# Mutating a nanobody against 6-phosphogluconate dehydrogenase

The target is the NAD(+)-dependent, decarboxylating 6-phosphogluconate dehydrogenase (gndA) of Haloferax volcanii. The site spans loops and helices, mostly in the N-terminal half, mixing hydrophobic side chains, charged groups and accessible backbone.

Target sequence: MQLGVIGLGRMGRIVVDRVLDAGHEVVAFDLSAEAVAAAADAGAEPADSVADLVDRLGDDKRIWLMVPAGDAVDATLDDLDPHLDGDDVVVDGGNSHFEESVRRAEACSAAYLDCGTSGGPAGAELGFSLMVGGPQWAYDELTPVFDAVATGPDGHGHMGDSGSGHYVKMVHNGVEYALMQAYGEGFELLAEGRYDLDLESVAKTWNNGAVIRSWLLELCEEAFREEGSDLGDVDDHVAGGSTGTWTVQEALEQEVPVPLIYQSLAERFGSRADDRFSRRLANRLRYGFGRHEVARKDD

Starting nanobody: QVQLVETGGGLVQPGGSLRLSCTASGFTFSKYAMNWVRQAPGKGLEWLSRISWSGGSTYYADSVKGRFTISRDNAKNTLYLQMNSLQPDDTAVYFCARTTYKENPYTGYSTYSFDSWGQGTQVTVSS

Here is the predicted structure of the unmutated complex.
Amino acid sequence: MQLGVIGLGRMGRIVVDRVLDAGHEVVAFDLSAEAVAAAADAGAEPADSVADLVDRLGDDKRIWLMVPAGDAVDATLDDLDPHLDGDDVVVDGGNSHFEESVRRAEACSAAYLDCGTSGGPAGAELGFSLMVGGPQWAYDELTPVFDAVATGPDGHGHMGDSGSGHYVKMVHNGVEYALMQAYGEGFELLAEGRYDLDLESVAKTWNNGAVIRSWLLELCEEAFREEGSDLGDVDDHVAGGSTGTWTVQEALEQEVPVPLIYQSLAERFGSRADDRFSRRLANRLRYGFGRHEVARKDD
Amino acid sequence: QVQLVETGGGLVQPGGSLRLSCTASGFTFSKYAMNWVRQAPGKGLEWLSRISWSGGSTYYADSVKGRFTISRDNAKNTLYLQMNSLQPDDTAVYFCARTTYKENPYTGYSTYSFDSWGQGTQVTVSS
């Protein structure tokens, strides 16, 4: 089939390359001429603008968005919408908050699929896991594209109504934060514990038959292989956390307890602090309460 | 080396118009999306408008939509901003900026960022 792709960053190029490799046709546009030229060199038909991309597509347009989350999605939809009708389908493969995806689905002249995309840059070789929300008929129409982009026959699925794709992806990222924290704590105990261990070997052994095997654990093995068991000079500052924050906010709104996800997010925030006021106060209170000697700064 | 030079600023009365220009050199101008950004006194940077490399797609912040028009002439390596219905709160230094992607290496998702800036041109809207 013919697919329009708007947004040719790293993830968008993976979509283009995989769809082309599956024998589909691609019309590609990006704000960067270099990105368009690179997609054209890979076999896509270049477009000069969103309007030009739409003109090159046939009836019943199928368009995949891979632009930055936020205002860029809305700007792209504003540019697209005059050319769309109810027979067309737009897939938002970006990392938007699910409530924005519900709003966009309601406002869009085309059928709107929110597609949570997991796998990162490794999706080029392995394919993605795709969590798709929106109209069933639109999901069914795009099955050949999802087959091309996904890791395997079970690598994509229709989650439910509009917003459910980005919602399920959001929750997946919350779980990922908790798992990363749990692996981190376990390996820290092993590293600082009573035995002198080769943590690459531990991660490899665990990932070959143990109940906690995972892709995350494979990445742990790789990290220890590349950095050593002490992780070399890898910093302990952990950036990010927006989707983890969204997961916690949704859990609070729905009154669903997610204590491990809460704590993993708090650990990320704590990793960014050099000097914690709460700890300074707690230390001072030990002097005031129990007559403990207080450590002072610059000691 | 990349150079962006803004011109066309000045003093204008409320309700007036100005046209800013940004002349680019040191890179292939026609390959890049370009932006206008402003900084009012004592405030942070405010993105105003973006234009695709061909000029075929334009985007505007709500604060300037309908009043400002971005355009480009790739043959002259020049970016333009037509500003109409200027108000005192449009007083700022106006910069042109070249778009780049800032990529998250873990997730692969990108954000738009600016890798090159001009020195700016002052626009003052006052009676």
């Amino acid at each position: 089939m013919q697919l329009g792709v708007i947004g040719l960053g790293r993830m968008g190029r993976i979509v283009v390359d995989r769809v082309l490799d599956a024998g589909h046709e691609v019309v590609a546009f990006d704000l960067s001429a270099e990105a368009v030229a690179a997609a054209a060199d890979a076999g896509a038909e270049p477009a000069d603008s969103v309007a030009d991309l739409v003109d090159r597509l046939g009836d019943d347009k199928r368009i995949w968005l891979m632009v930055p989350a936020g205002d860029a999605v809305d700007a792209t939809l504003d540019d697209l919408d005059p050319h769309l009708d109810g027979d067309d389908v737009v897939v938002d493969g970006g990392n938007s908050h699910f409530e924005e995806s519900v709003r966009r689905a309601e406002a869009c002249s085309a059928a709107y699929l929110d597609c949570g995309t997991s796998g990162g840059p490794a999706g080029a070789e392995l394919g993605f896991s795709l969590m798709v929300g929106g109209p069933q008929w639109a999901y069914d129409e795009l099955t050949p594209v999802f087959d091309a982009v996904a890791t395997g026959p079970d690598g994509h699925g229709h989650m439910g109504d509009s917003g459910s794709g980005h919602y399920v992806k959001m929750v997946h990222n919350g779980v990922e934060y908790a798992l990363m924290q749990a692996y981190g704590e376990g390996f820290e105990l092993l590293a600082e514990g009573r035995y002198d261990l080769d943590l690459e070997s531990v991660a490899k052994t665990w990932n070959n038959g143990a109940v906690i095997r995972s892709w995350l654990l494979e990445l742990c093995e790789e990290a220890f292989r590349e950095e050593g068991s002490d992780l070399g000079d890898v910093d302990d500052h952990v950036a990010g956390g927006s989707t983890g924050t969204w997961t916690v906010q949704e859990a609070l709104e729905q009154e669903v307890p997610v204590p491990l996800i809460y704590q993993s997010l708090a650990e990320r925030f704590g990793s960014r602090a050099d000097d914690r006021f709460s700890r300074r106060l707690a230390n001072r209170l030990r002097y005031g309460f129990g007559r403990h000697e207080v450590a002072r700064k610059d000691d | 080396q990349v150079q962006l030079v803004e011109t066309g600023g000045g003093l204008v009365q409320p309700g007036g118009s100005l046209r800013l220009s940004c002349t680019a050199s040191g890179f292939t101008f026609s390959k890049y999306a370009m932006n206008w950004v402003r900084q009012a006194p004592g405030k942070g940077l405010e993105w105003l408008s973006r234009i695709s490399w061909s000029g075929g797609s334009t985007y505007y912040a709500d604060s300037v939509k309908g009043r400002f028009t971005i355009s480009r002439d790739n043959a002259k390596n020049t970016l333009y901003l037509q500003m109409n219905s200027l108000q005192p709160d449009d007083t700022a230094v106006y910069f042109c900026a070249r778009t780049t992607y800032k990529e998250n290496p873990y997730t692969g998702y990108s954000t738009y960022s600016f890798d090159s800036w001009g020195q700016g041109t002052q626009v003052t809207v006052s009676s």

Residues are numbered sequentially along each chain, without an antibody numbering scheme. All structures and binding changes here are computed, not measured. Each variant mutates the working design, meaning the best nanobody so far.

## Ser110 to Val, Ser113 to Thr, Ser116 to Val

Imagine changing three CDR3 serines: Ser110 to Val, Ser113 to Thr and Ser116 to Val. Only Ser110 reaches the target, grazing its Pro68. How would affinity compare?

Predicted affinity is comparable, so the starting design stays. Val110 rests against target Pro68, while the other two make no lasting contact. Binder Lys31 loses its packing with target Ala33, which may offset small gains.

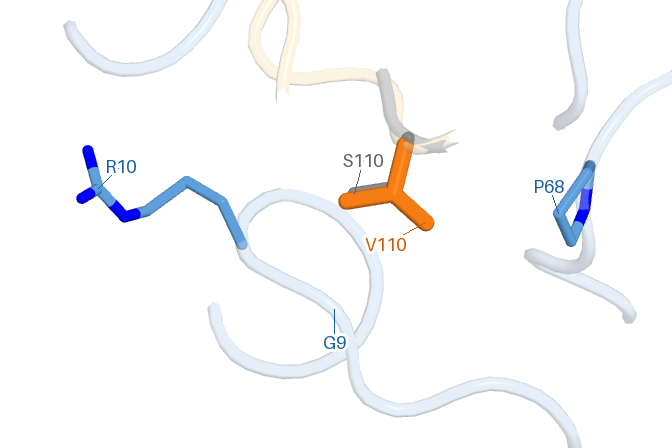
Ser110 to Val, with the old side chain gray, the new one orange, and target Gly9, Arg10 and Pro68 blue. These views use one predicted model apiece and draw its polar contacts as dashes; only those that persist from model to model count as bonds in the text.

## Arg50 to Leu, Tyr106 to Phe, Thr107 to Glu

Binder Arg50 brushes target Leu31, Tyr106 hydrogen-bonds to target Glu176, and Thr107 skims target Met11, Gly120 and Pro121. What is expected from mutating them to Leu, Phe and Glu, respectively?

Binding is predicted to diminish, and the variant is dropped. Leu50 packs against target Leu31, but Phe106 lacks the hydroxyl that bonded to Glu176. Glu107 makes only glancing contacts, so its charge may lose water without gaining a firm partner. This variant alone cannot separate those costs.

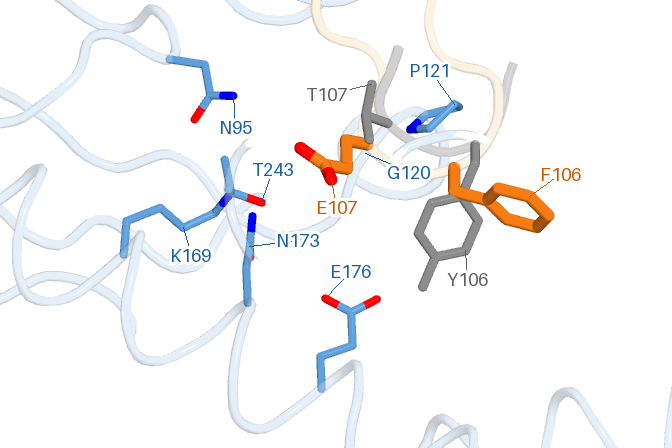
Thr107 to Glu and Tyr106 to Phe, with target Asn95, Gly120, Lys169 and Glu176.

## Tyr101 to Trp, Tyr106 to Glu, Ser116 to Tyr

Binder Tyr101 lies against target Asp30 and hydrogen-bonds to it, Tyr106 bonds to target Glu176, and Ser116 has no stable target contact. Does mutating them to Trp, Glu and Tyr improve binding, or is it a liability?

It is a large predicted liability and is discarded. Trp101 loses hold of target Asp30, Glu106 only grazes target Pro121, and Tyr116 adds no contact. Losing both tyrosines' bonds, plus binder Tyr109's packing with target Met66, plausibly explains the drop.

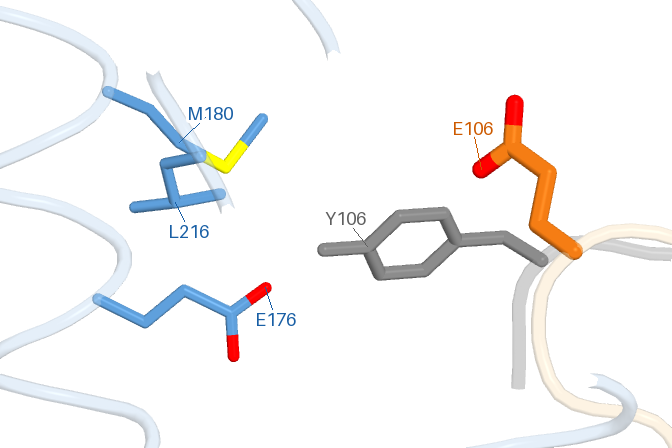
Tyr106 to Glu, with target Glu176, Met180 and Leu216.

## Pro105 to Trp

Assume binder Pro105, which lightly touches target Arg10 and Pro121, becomes Trp. Is binding predicted to drop?

Yes, it is predicted to drop, so proline stays. The larger ring makes the same faint contacts, and amid shifts elsewhere binder Lys31 loses its backbone hydrogen bond to target Ala33. Proline's rigidity may help shape CDR3.

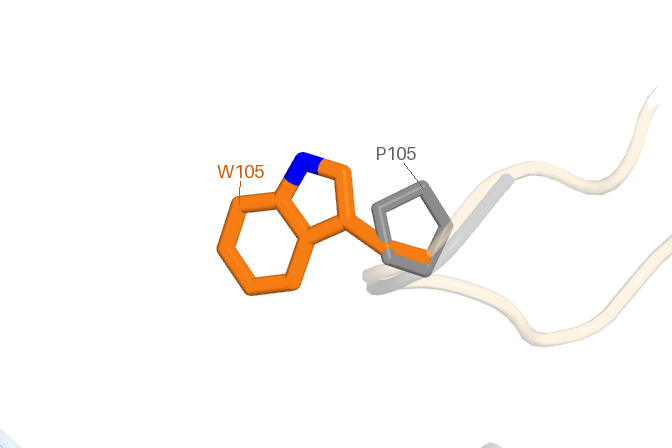
Pro105 to Trp, with no target residue near enough to draw.

## Tyr106 to Trp

Binder Tyr106 hydrogen-bonds to target Glu176. Does binding get worse or better with Trp there?

Most likely neither, by the prediction, and tyrosine stays. Trp106 keeps the bond and settles against target Met180, Leu216 and Leu219. The contacts do not explain why this extra hydrophobic packing brings no gain.

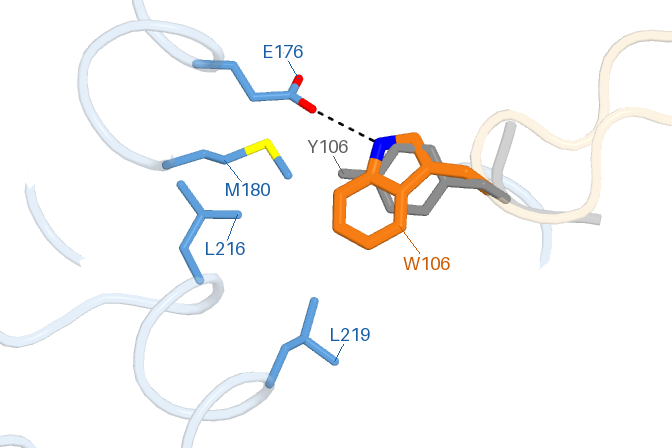
Tyr106 to Trp, with target Glu176, Met180, Leu216 and Leu219.

## Arg50 to Leu, Tyr106 to Glu, Ser116 to Val

Binder Arg50 grazes target Leu31, Tyr106 bonds to target Glu176, and Ser116 sits off the interface. Would mutating them to Leu, Glu and Val strengthen the grip?

Yes, modelled binding strengthens, and all three enter the working design. Leu50 gives target Leu31 a nonpolar neighbour, Glu106 forms a salt bridge with target Arg268, and binder Tyr59 gains a hydrogen bond to target Asp79. Val116 stays unengaged. Packing and charge pairing may both contribute, though Glu106 has also appeared, without this bridge, in a far worse variant.

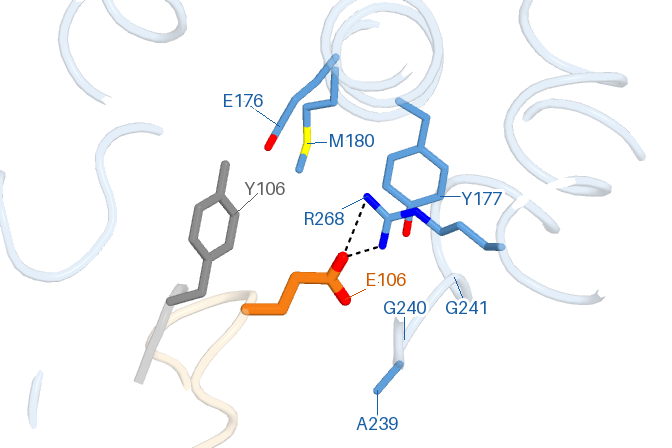
Tyr106 to Glu, with target Glu176, Tyr177 and Arg268.

## Tyr101 to Ile

Picture the working design with only Tyr101 to Ile, replacing the side chain that packs against and hydrogen-bonds to target Asp30. How would affinity compare?

Computed affinity is roughly unchanged, and tyrosine stays. Ile101 scarcely reaches Asp30, suggesting that bond is dispensable here. A hydrogen bond gained between binder Tyr109 and the backbone of target Thr117 may compensate.

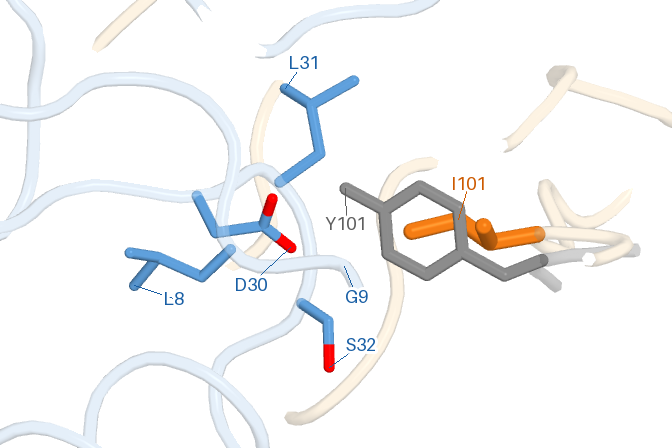
Tyr101 to Ile, with target Asp30, Leu31 and Ser32.

## Thr107 to Tyr, Ser110 to Val, Ser113 to Thr

Binder Thr107 skims target Met11, Asn95 and Gly120, Ser110 grazes target Gly9 and Pro68, and Ser113 has no lasting partner. What should Tyr, Val and Thr in their places do?

Predicted binding declines, and none is kept. Val110 meets target Pro68, but Tyr107 makes only loose contacts. Binder Tyr109 loses its packing with target Met11 and Met66 and its bond to the Gly93 backbone, so a bulky residue at 107 may displace it.

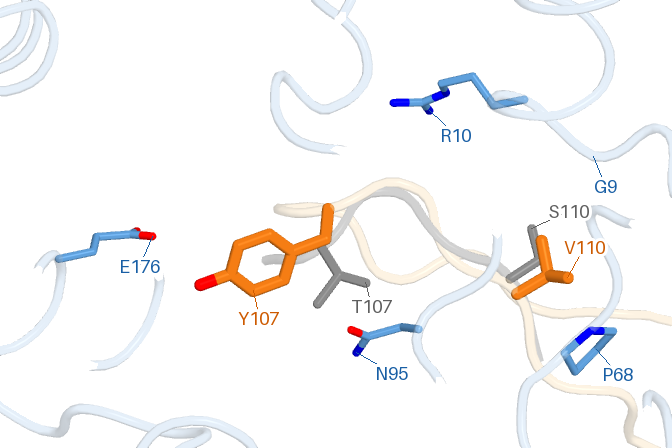
Thr107 to Tyr and Ser110 to Val, with target Pro68, Asn95 and Glu176.

## Ser110 to Met, Ser113 to Thr

Binder Ser110 just reaches target Gly9 and Pro68, while Ser113 is unengaged. Are Ser110 to Met and Ser113 to Thr together a help or a liability?

Neither: the pair is predicted to be neutral and is not adopted. Met110 lies against target Gly9, and Thr113 finds no partner. Ordering a flexible methionine may cost about what its contact earns.

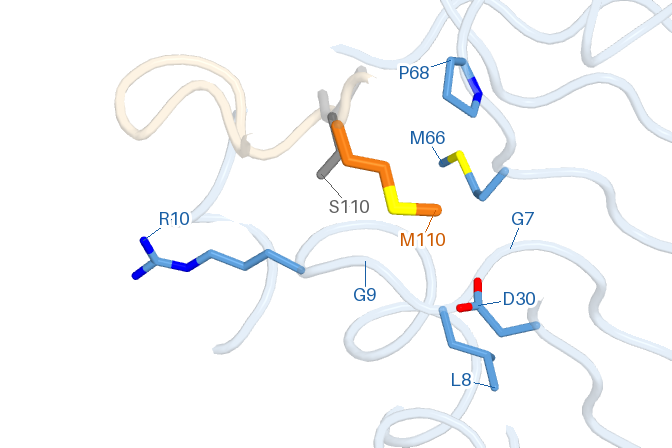
Ser110 to Met, with target Gly9, Asp30 and Pro68.

## Glu106 to Phe, Val116 to Ser

Suppose binder Glu106, paired with target Arg268, becomes Phe, and the noncontacting Val116 returns to Ser. Is binding predicted to fall?

No, it is predicted to stay level, and the working design stands. Phe106 merely brushes target Gly120 and Pro121, so the salt bridge seems inessential, pointing to Leu50 for the earlier gain. This variant also differs from the poorer Leu50, Phe106, Glu107 combination only at 107, implicating that glutamate.

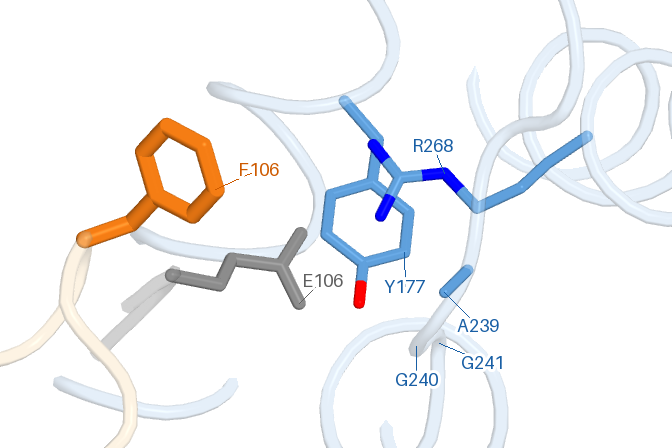
Glu106 to Phe, with target Tyr177 and Arg268.

## Ser110 to Val

Binder Ser110 touches target Gly9 and Pro68 only faintly. Is binding worse or better with Ser110 to Val alone?

Better, according to the prediction, and Val110 joins the working design. Its branched side chain fits against the nonpolar ring of target Pro68, the likely source of the gain. Earlier Val110 variants make this contact without improving, so accompanying mutations and background appear to matter.

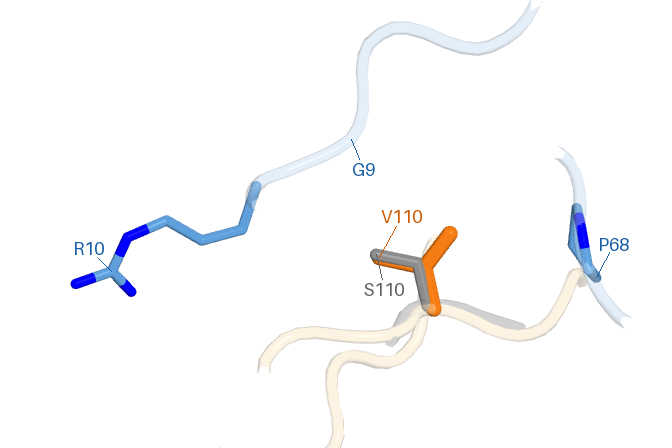
Ser110 to Val, with target Gly9, Arg10 and Pro68.

## Tyr59 to Trp, Thr99 to Leu, Tyr101 to Phe, Val110 to Arg

In CDR2, Tyr59 lies against target Ala75 and Asp79, hydrogen-bonding to the latter. In CDR3, Thr99 has no stable contact, Tyr101 bonds to target Asp30 and covers Ser32, and Val110 meets target Pro68. Would Trp59, Leu99, Phe101 and Arg110 tighten the grip?

Yes, predicted binding strengthens, and all four are carried forward. Trp59 and Leu99 both close on target Leu31, as binder Leu50 loses that contact, and Trp59 bonds to the backbone of target Ala75. Phe101 cannot hydrogen-bond to target Asp30, but Arg110 lies along target Gly9 and forms a salt bridge with that aspartate. Burying Leu31 and pairing Asp30 may both help, though no mutation is isolated.

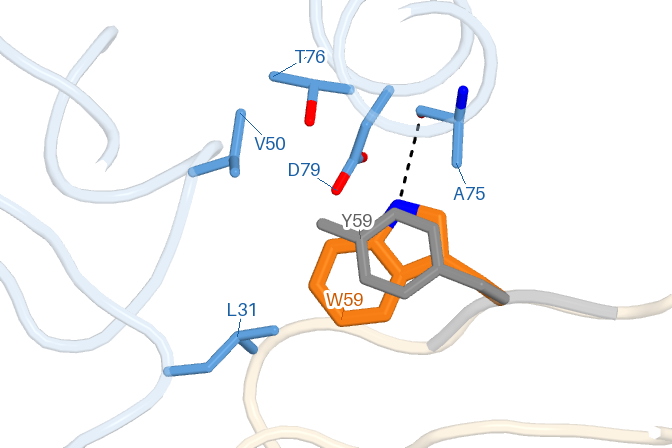
Tyr59 to Trp, with target Leu31, Ala75 and Asp79.

## Ser113 to Thr

Consider changing only Ser113 to Thr, at a binder position with no persistent target contact. How would affinity compare?

Expected affinity is about the same, so serine stays. Thr113 does not engage the target either. Its neutrality here makes Tyr107 the likelier cause of the decline in the variant they share.

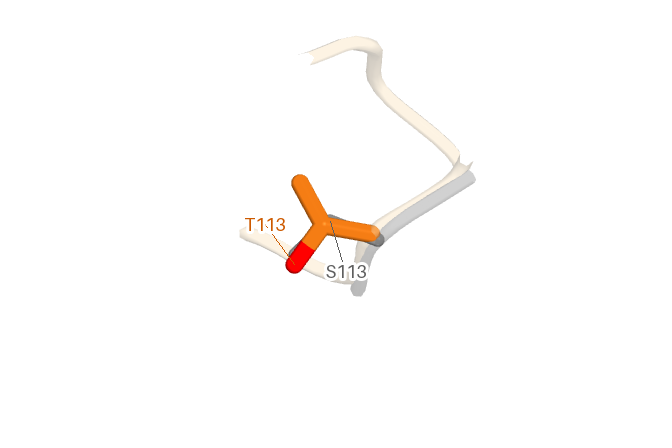
Ser113 to Thr, with no target residue near enough to draw.

## Lys31 to Val, Tyr109 to Trp

In CDR1, Lys31 rests on target Ala33, their backbones hydrogen-bonded. Binder Tyr109 nestles among target Met11, Met66, Gly94 and Asn95 and bonds to the Gly93 backbone. What is expected from Lys31 to Val with Tyr109 to Trp?

Predicted binding is essentially unchanged, and neither is kept. Both replacements preserve the packing but lose the hydrogen bonds. Bonds gained from binder Ser57 to target Asp79 and from the binder's Pro105 backbone to target Arg10 may balance that loss.

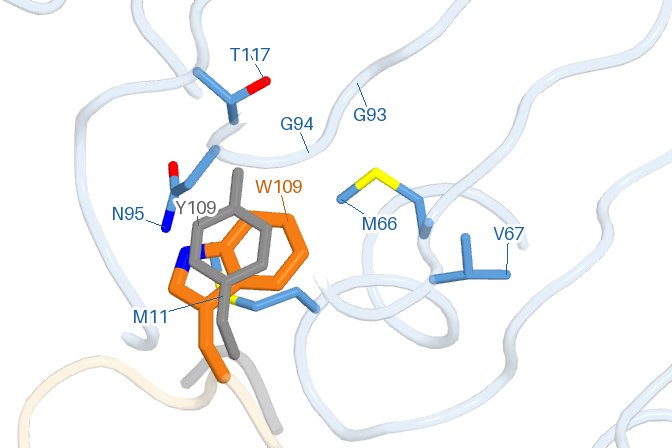
Tyr109 to Trp, with target Met11, Met66, Gly93 and Asn95.

## Trp59 to Tyr, Thr111 to Ile, Ser113 to Thr

Binder Trp59 covers target Leu31, Ala75 and Asp79 and bonds to the Ala75 backbone. Binder Thr111 grazes target Pro68, and Ser113 is unengaged. Does mutating them to Tyr, Ile and Thr help or hurt?

The modelled effect is neutral, leaving the working design unchanged. Tyr59 bonds to target Asp79, Ile111 makes no lasting contact, and binder Leu50 returns to target Leu31. The two arrangements seem to serve this patch about equally.

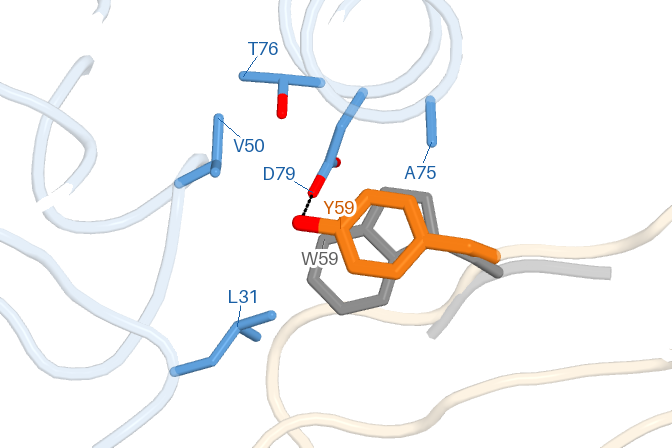
Trp59 to Tyr, with target Leu31, Ala75 and Asp79.

## The resulting design and what the target favors

The best design overall carries Leu50, Trp59, Leu99, Phe101, Glu106, Arg110 and Val116. It is predicted to bind far better than the start, through a confidently modelled interface.

Final sequence: QVQLVETGGGLVQPGGSLRLSCTASGFTFSKYAMNWVRQAPGKGLEWLSLISWSGGSTWYADSVKGRFTISRDNAKNTLYLQMNSLQPDDTAVYFCARLTFKENPETGYRTYSFDVWGQGTQVTVSS

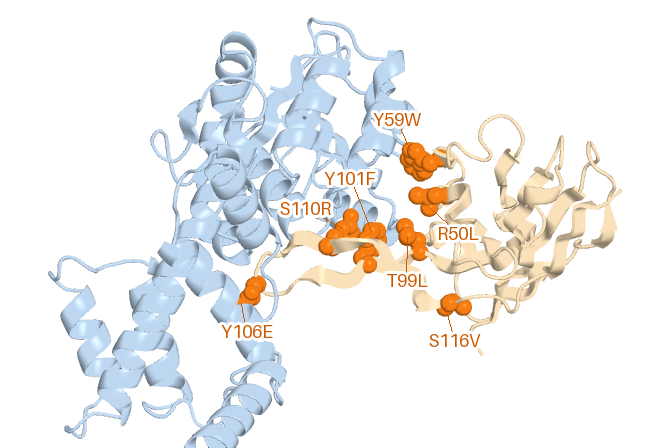
The final complex, with the target pale blue, the binder pale orange and mutated side chains as orange spheres.

The predictions favor surrounding target Leu31 with nonpolar and aromatic side chains, here binder Ala33, Trp53, Trp59, Leu99 and Tyr112. Leu appears preferable to Arg at binder position 50, and Tyr can serve at 59. Binder Lys31, Trp53, Ser54 and Ser57 add hydrogen bonds to the target's backbone.

In CDR3, they favor an aromatic at 109 against target Met11 and Met66, and retain Glu103 opposite target Arg10. Position 110 suits Val against target Pro68 or, with its companion mutations, Arg paired with target Asp30. Position 106 accepts varied chemistry, and 113 and 116 offer no steady contact.

The changes to avoid, by these predictions, are Pro105 to Trp, probably Glu or Tyr in place of the small Thr107, and the combination of Trp101, Glu106 and Tyr116.